# Changing a nanobody's side chains against a YCII-related protein

The target is a YCII-related domain-containing protein from a Verrucomicrobiota bacterium.

Target sequence, possibly a single domain of the protein: MYVLRLVPRLYSDSNWTKEDETVLERHFARFQEATKSGQLILAGRTKEPGDKTFGIAIFEAPDETAARAFMQADPAVAGGLMTAELHPFAVALERKNP

Starting nanobody, numbered sequentially along the chain: QVQLVESGGRLVQTGGSLRLSCAASGDTSSIKRMGWFRQAPGKEREFVAAIALLIELEYYADSVAGRFTISRDNAKNTVALQMNSLKPEDTAIYYCAARSLPKGSTLYEYWGQGTQVTVSS

Structure prediction before any mutation:
Amino acid sequence: MYVLRLVPRLYSDSNWTKEDETVLERHFARFQEATKSGQLILAGRTKEPGDKTFGIAIFEAPDETAARAFMQADPAVAGGLMTAELHPFAVALERKNP
Amino acid sequence: QVQLVESGGRLVQTGGSLRLSCAASGDTSSIKRMGWFRQAPGKEREFVAAIALLIELEYYADSVAGRFTISRDNAKNTVALQMNSLKPEDTAIYYCAARSLPKGSTLYEYWGQGTQVTVSS
Repeated sequence: MYVLRLVPRLYSDSNWTKEDETVLERHFARFQEATKSGQLILAGRTKEPGDKTFGIAIFEAPDETAARAFMQADPAVAGGLMTAELHPFAVALERKNP
Repeated sequence: QVQLVESGGRLVQTGGSLRLSCAASGDTSSIKRMGWFRQAPGKEREFVAAIALLIELEYYADSVAGRFTISRDNAKNTVALQMNSLKPEDTAIYYCAARSLPKGSTLYEYWGQGTQVTVSS
């Protein structure tokens, strides 16, 4: 699992550039593909304003090195939109079908 | 070419609630952000709220935070502004605005005609 937070520059609507929007689109598309492949179990975002909102990505990886590589390859992280923090995570309960 | 149409502005009493709606039409595929601005008589237009359409990330002016909620409506490229705990200071013309990617600008490019909100004491 990793937690995503906007960088402070993006706490204001007026600071988003065209390139930031393009990076966000790549980030979302990557999550869509990872969901289709089964690597991404769940992704979501809290419905708080920009300075308080955070996203989560719950995913499968064979080890911590692979998990960190998956997080660091996130276009939002690599493109400087968001910071990310990796947490070892176990799925305790999951609903039967989404 | 994008057209924005606001609706829902009317007279309400202090403490009341009101919902504004904005529908985008035309070449809407490039729209990435929609927002609300307002202008009271004799004042400059001020930012109220915005939403990034892809992830529904919301932004609010400090003066409306906790009272107003911007959301994506049921229809694609339609947004709503739910206004609660209205104050006389919220009296203004409310404008819907939109921003696209192709320009590379941080400015809002498309504007509606405005809808009047009047909050009586």

All structures and effects on binding described here are predicted by computation, and none has been measured.

## L101N and T106S

The calculation favors L101N with T106S over the starting design. Both changes lie in the binder's CDR3 loop. L101 rests against target K18 and E21, whereas N101 keeps only K18. T106 grazes target S14, W16 and T17, and S106 brushes just S14 and W16.

A polar amide may suit these charged surroundings better than a hydrophobic leucine, but neither change can take the credit alone. Both are carried forward, and this variant becomes the reference, the best design so far.

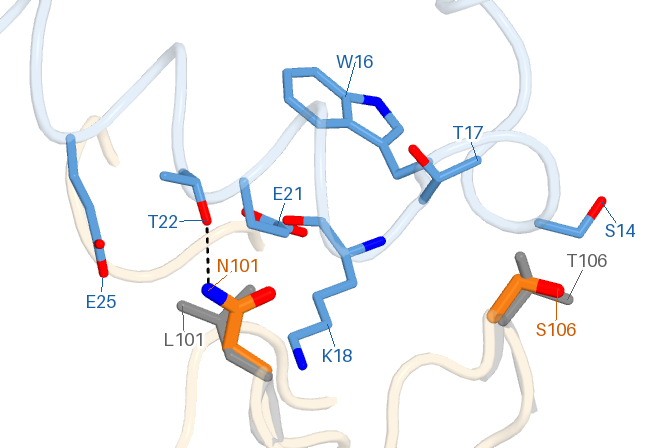
L101N and T106S near target S14, W16, T17, K18 and E21, with old side chains in gray, new ones in orange and target residues in blue. In every panel, a dashed line is a polar contact in that particular model; only those that persist from model to model count as bonds in the text.

## A52Q

Adding A52Q, in CDR2, makes the nanobody more likely to bind, by the model. The small alanine has no lasting contact with the target. Glutamine reaches a target helix, where it hydrogen-bonds to E21 and lies against L24. Nearby, binder I55 gains contact with target F28, and binder L57 with target W16.

Glutamine probably fills unused space, offering its amide to the acid and its carbon stem to the leucine. The reference now carries A52Q, L101N and T106S.

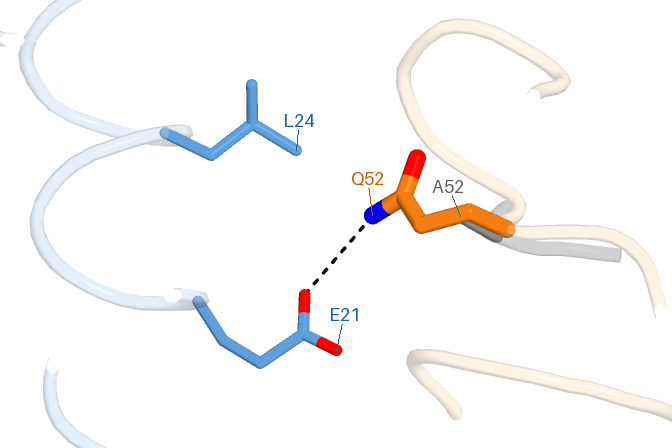
A52Q beside target E21 and L24.

## L54Y

L54Y is strongly disfavored by the calculation. In the reference, this CDR2 leucine sits against target L24, E25 and F28. Tyrosine keeps E25 and F28 but loses L24, suggesting that its long, flat ring fits the helix surface less well. A salt bridge gained between binder E58 and target K47 does not compensate, and L54 stays.

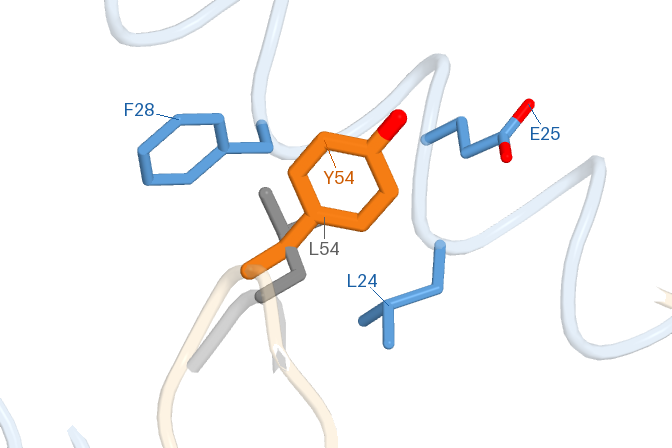
L54Y with target L24, E25 and F28.

## R33E and Y108K

By the model, a variant with R33E and Y108K is far less likely to bind. Binder R33, in CDR1, forms salt bridges with target D13 and E21 and leans on W16. Binder Y108, in CDR3, touches and hydrogen-bonds to the same D13.

The variant cannot be placed reliably on the target, so its contacts are unknown. Repulsion between E33 and the target's acids is a plausible cause, although Y108K may also contribute. Neither change is kept.

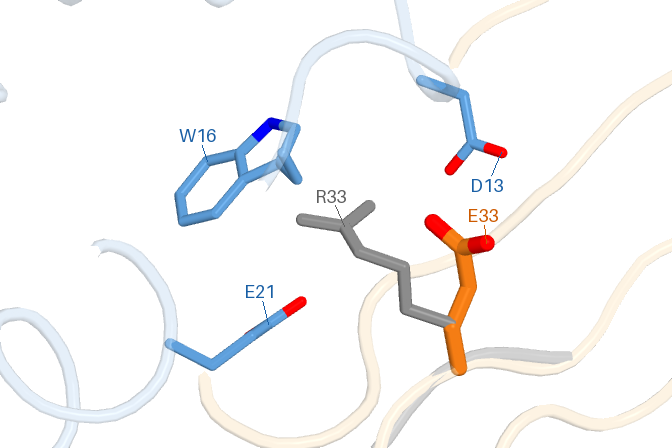
R33E, with the variant laid onto the reference's pose, near target D13, W16 and E21.

## R33Y

The calculation heavily disfavors R33Y. Tyrosine still touches target D13 and W16 and hydrogen-bonds to E21, but a neutral ring cannot form arginine's salt bridges. Binder F47 and A50 also lose target D13, and binder Q52 loses target L24.

Binder R99 picks up a salt bridge and a backbone hydrogen bond to target D13, which apparently cannot offset the missing charge and disturbed packing. The reference keeps R33.

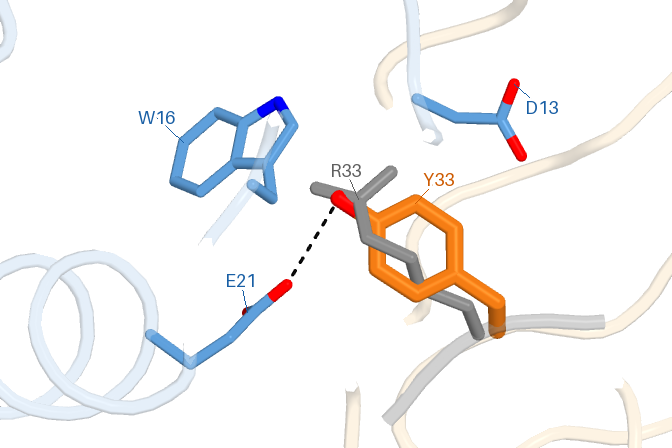
R33Y among target D13, W16 and E21.

## Q52L and Y59V

Together, the CDR2 changes Q52L and Y59V leave the nanobody much less likely to bind in the model. L52 touches target W16 and L24 but cannot make glutamine's hydrogen bond to E21. Binder Y59 lies along target Y11, S12 and D13 and hydrogen-bonds to W16 and the L10 backbone, while valine retains only contact with S12 and D13.

Both changes remove polar interactions, so either could be costly. The pair is discarded.

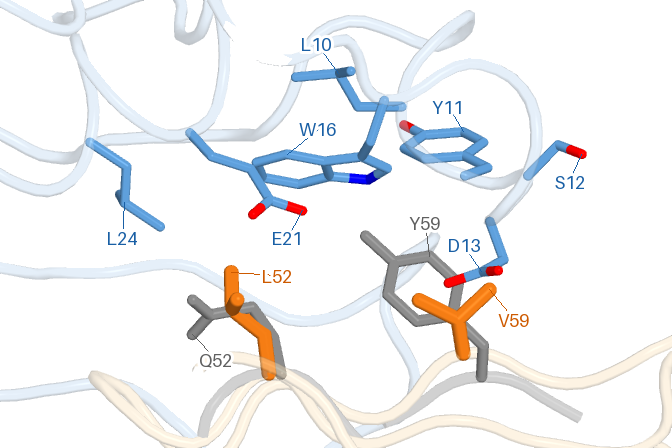
Q52L and Y59V with target L10, Y11, S12, D13, W16, E21 and L24.

## L57D

L57D, also in CDR2, is disfavored by a wide margin in the calculation. Leucine nestles against target L6, W16 and R45. Aspartate forms a salt bridge with R45 but gives up L6 and W16. The losses spread: binder L54 leaves target L24, binder I55 leaves target F28, and binder Y59 no longer bonds to the target L10 backbone.

Despite the nearby arginine, this site appears to prefer a hydrophobic partner. L57 is retained.

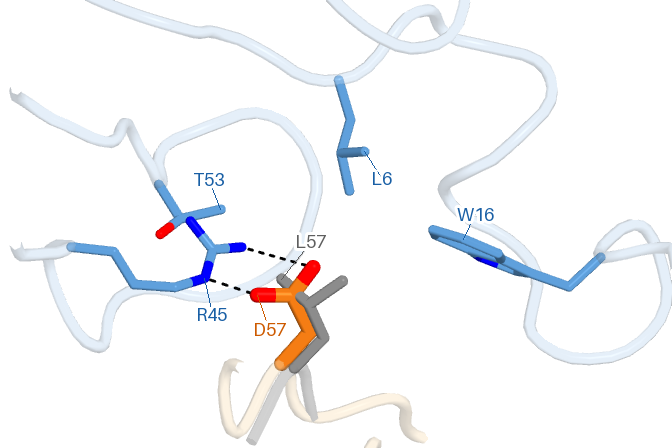
L57D near target L6, W16, R45 and T53.

## Y59N

With Y59N, the model finds binding less likely. Asparagine touches target D13 and hydrogen-bonds to the Y11 backbone, but lacks tyrosine's bonds to target L10 and W16 and its packing along Y11 and S12. Binder L57 also loses target R45. The shorter side chain seems to supply polarity without enough reach, and the change is dropped.

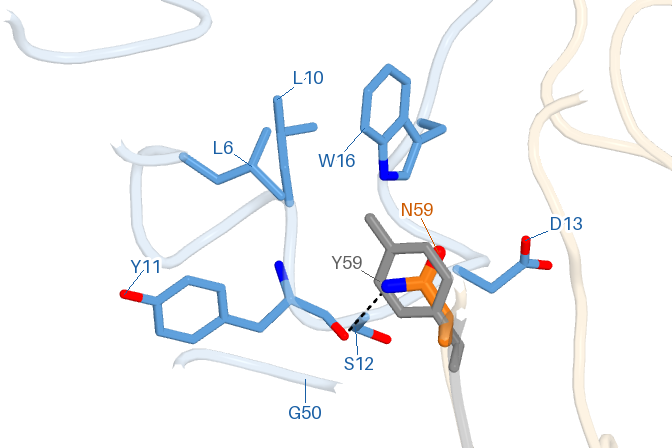
Y59N alongside target L10, Y11, S12, D13 and W16.

## L57F

The calculation strongly disfavors L57F. Phenylalanine keeps target L6 but exchanges W16 and R45 for Y11, G50 and T53. Binder I55 shifts from target F28 to L6, and binder R99 loses its hydrogen bond to the target W16 backbone.

Hydrophobicity alone seems insufficient, since the larger ring settles differently and may displace its neighbors. The reference is unchanged.

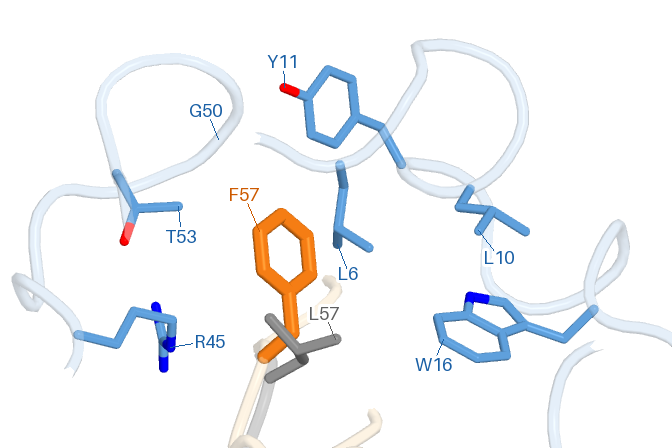
L57F with target L6, Y11, W16, R45, G50 and T53.

## Y59K

Y59K yields a variant that is far less likely to bind, by the model. Lysine touches target Y11 and hydrogen-bonds to its backbone, but abandons tyrosine's contacts with L10, S12, D13 and W16. Binder F47 and A50 lose target D13 and binder I55 loses target F28, although binder E58 gains a salt bridge to target K47.

No salt bridge forms between the lysine and target D13, so a nearby opposite charge does not guarantee pairing. Y59 stays.

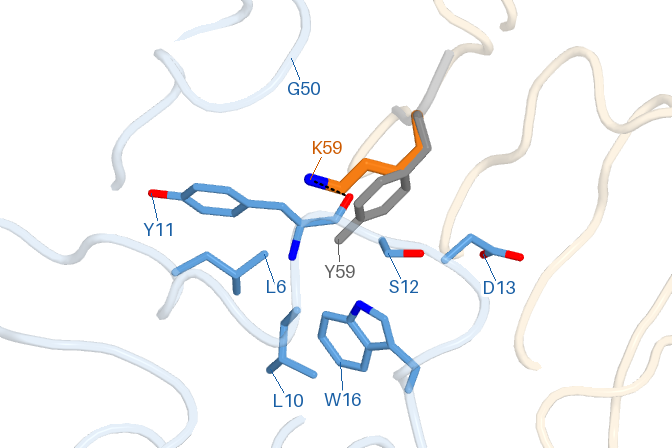
Y59K near target L10, Y11, S12, D13 and W16.

## R33F and L54I

The combination of R33F and L54I is disfavored by the calculation. F33 rests against target D13 and W16 without arginine's salt bridges, while I54 keeps leucine's partners, target L24, E25 and F28. Binder R99 moves its hydrogen bond from the target W16 backbone to that of D13. Packing is lost between binder I55 and target F28, and between binder Y108 and target D13.

The contacts point toward the missing charge, but the isoleucine's effect is not isolated. Neither change is adopted.

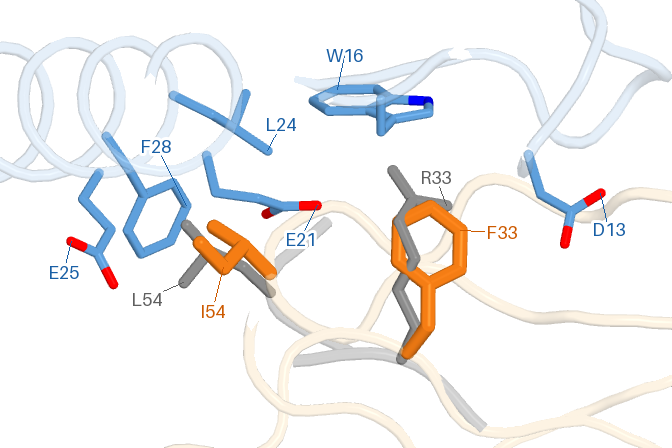
R33F and L54I with target D13, W16, E21, L24, E25 and F28.

## L57P and Y108F

The model makes binding much less likely with L57P and Y108F. It gives no trustworthy arrangement of the complex, so any explanation rests on chemistry. Proline restricts the backbone and may not reach leucine's partners, target L6, W16 and R45. Phenylalanine lacks the hydroxyl that lets tyrosine hydrogen-bond to target D13. Both changes are set aside.

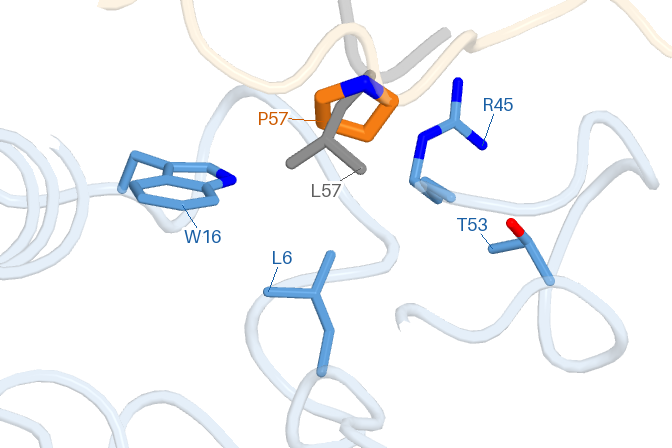
L57P near target L6, W16, R45 and T53.

## Y59W

Y59W is disfavored by the calculation. Tryptophan preserves much of tyrosine's role, bonding to the target L10 backbone and lying along Y11, S12 and D13. It touches target W16 but no longer hydrogen-bonds to it. Binder R33 and R99 also lose their contacts with W16, and binder Q52 loses its bond to target E21.

The bigger ring may unsettle this polar network, and the reference keeps tyrosine.

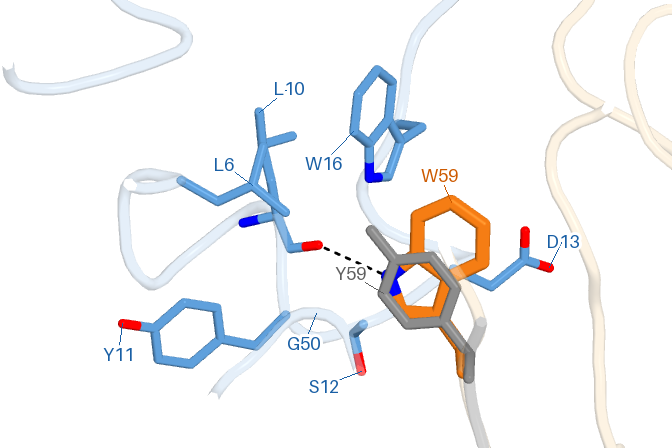
Y59W beside target L10, Y11, S12, D13 and W16.

## Q52K and L54M

Pairing Q52K with L54M is sharply disfavored by the calculation. K52 replaces glutamine's hydrogen bond to target E21 with a salt bridge and touches W16, while M54 keeps target E25 and F28. Both positions lose target L24. Binder E58 gains a salt bridge to target K47, but binder A50 loses target D13, and binder L57 and R99 lose target W16.

The added charge pairs seem a poor trade for the lost contacts, though neither change can be blamed alone. Neither is carried forward.

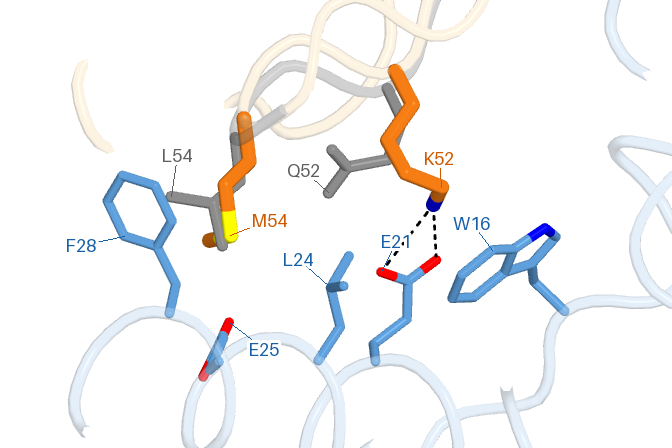
Q52K and L54M with target W16, E21, L24, E25 and F28.

## R33N

By the model, R33N is less likely to bind than the reference. Asparagine hydrogen-bonds to target D13 but gives up arginine's salt bridges and its contact with W16. Binder R99 gains a salt bridge to target D13 while losing the W16 backbone, and binder Y108 stops packing against D13.

As with the aromatic replacements, a neutral residue seems unable to stand in for a positive charge between the target's acids. R33 remains.

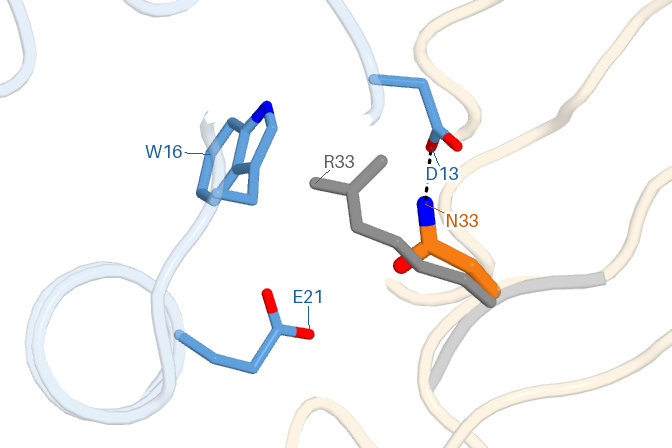
R33N near target D13, W16 and E21.

## L57M

The calculation disfavors L57M. Methionine holds on to target L6 but trades W16 and R45 for Y11 and T53. Binder I55 loses target F28, and binder E58 gains a salt bridge to target K47.

A flexible hydrophobic chain may explain why the penalty is smaller than for aspartate or phenylalanine. Leucine's branched shape still appears to fit better, and it is kept.

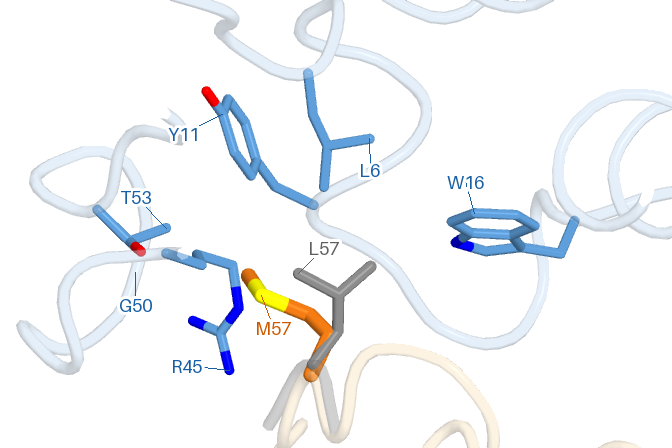
L57M among target L6, Y11, W16, R45 and T53.

## Y59V

On its own, Y59V makes binding far less likely in the model. Of tyrosine's contacts, valine keeps only target D13. Binder I55 loses target F28, and binder L57 loses target R45. Valine is probably too short to cover this surface, and its side chain cannot hydrogen-bond.

This change could therefore account for the earlier result with Q52L, whose own effect remains unknown. It is not adopted.

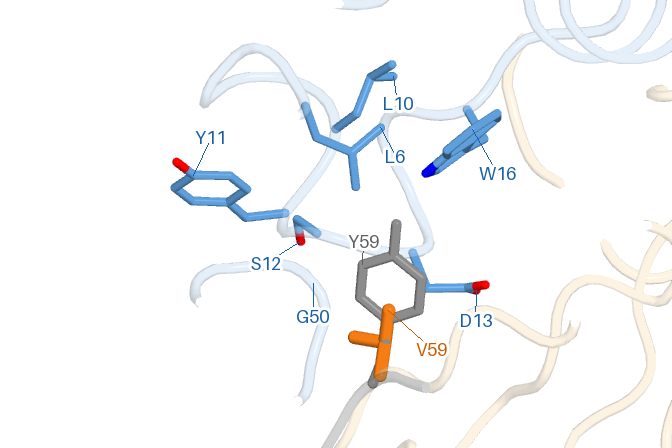
Y59V with target L10, Y11, S12, D13 and W16.

## S106T

S106T, which restores the starting residue, is neither favored nor disfavored by the calculation. In the reference, S106 hydrogen-bonds to the backbone of target S14, whereas threonine only skims S14 and W16. That bond appears to matter little, which suggests, without directly showing, that L101N drove the first variant's gain. The reference keeps S106.

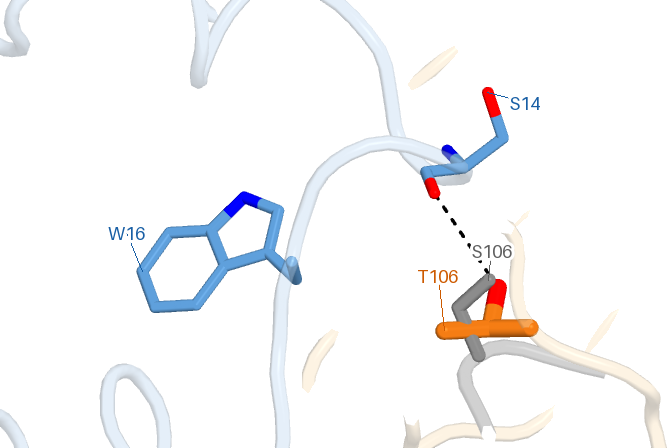
S106T beside target S14 and W16.

## The design with A52Q, L101N and T106S

The best design overall carries A52Q, L101N and T106S. By the model it is far more likely to bind than the starting nanobody, and its interface is predicted with moderate confidence.

Final sequence: QVQLVESGGRLVQTGGSLRLSCAASGDTSSIKRMGWFRQAPGKEREFVAAIQLLIELEYYADSVAGRFTISRDNAKNTVALQMNSLKPEDTAIYYCAARSNPKGSSLYEYWGQGTQVTVSS

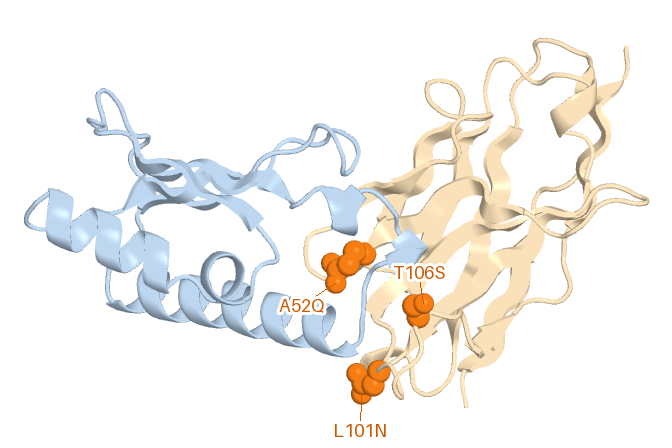
The whole final complex, with the target in pale blue, the binder in pale orange and the side chains changed by A52Q, L101N and T106S as orange spheres.

## What this target wants from a binder

The predictions favor positive charges and hydrogen-bond donors facing the target's acids. Binder R33 bridges target D13 and E21, supported by binder Y108 at D13 and binder R99 at E21, while binder K32 pairs with target E25. Glutamine at binder position 52 is favored over alanine, probably because it reaches both target E21 and L24.

Elsewhere in CDR2, the calculation rewards a close fit. It prefers leucine at 54 against target L24, E25 and F28, and leucine at 57 against target L6, W16 and R45. At 59 it prefers tyrosine, which combines broad packing with hydrogen bonds to target W16 and the L10 backbone. In CDR3, asparagine appears to suit position 101, and serine and threonine serve about equally at 106.

The predictions argue against removing the positive charge at binder position 33, putting aromatic rings at 54 or 57, or replacing Y59 with a smaller, charged or bulkier residue. They also discourage buying a new salt bridge at the cost of existing packing.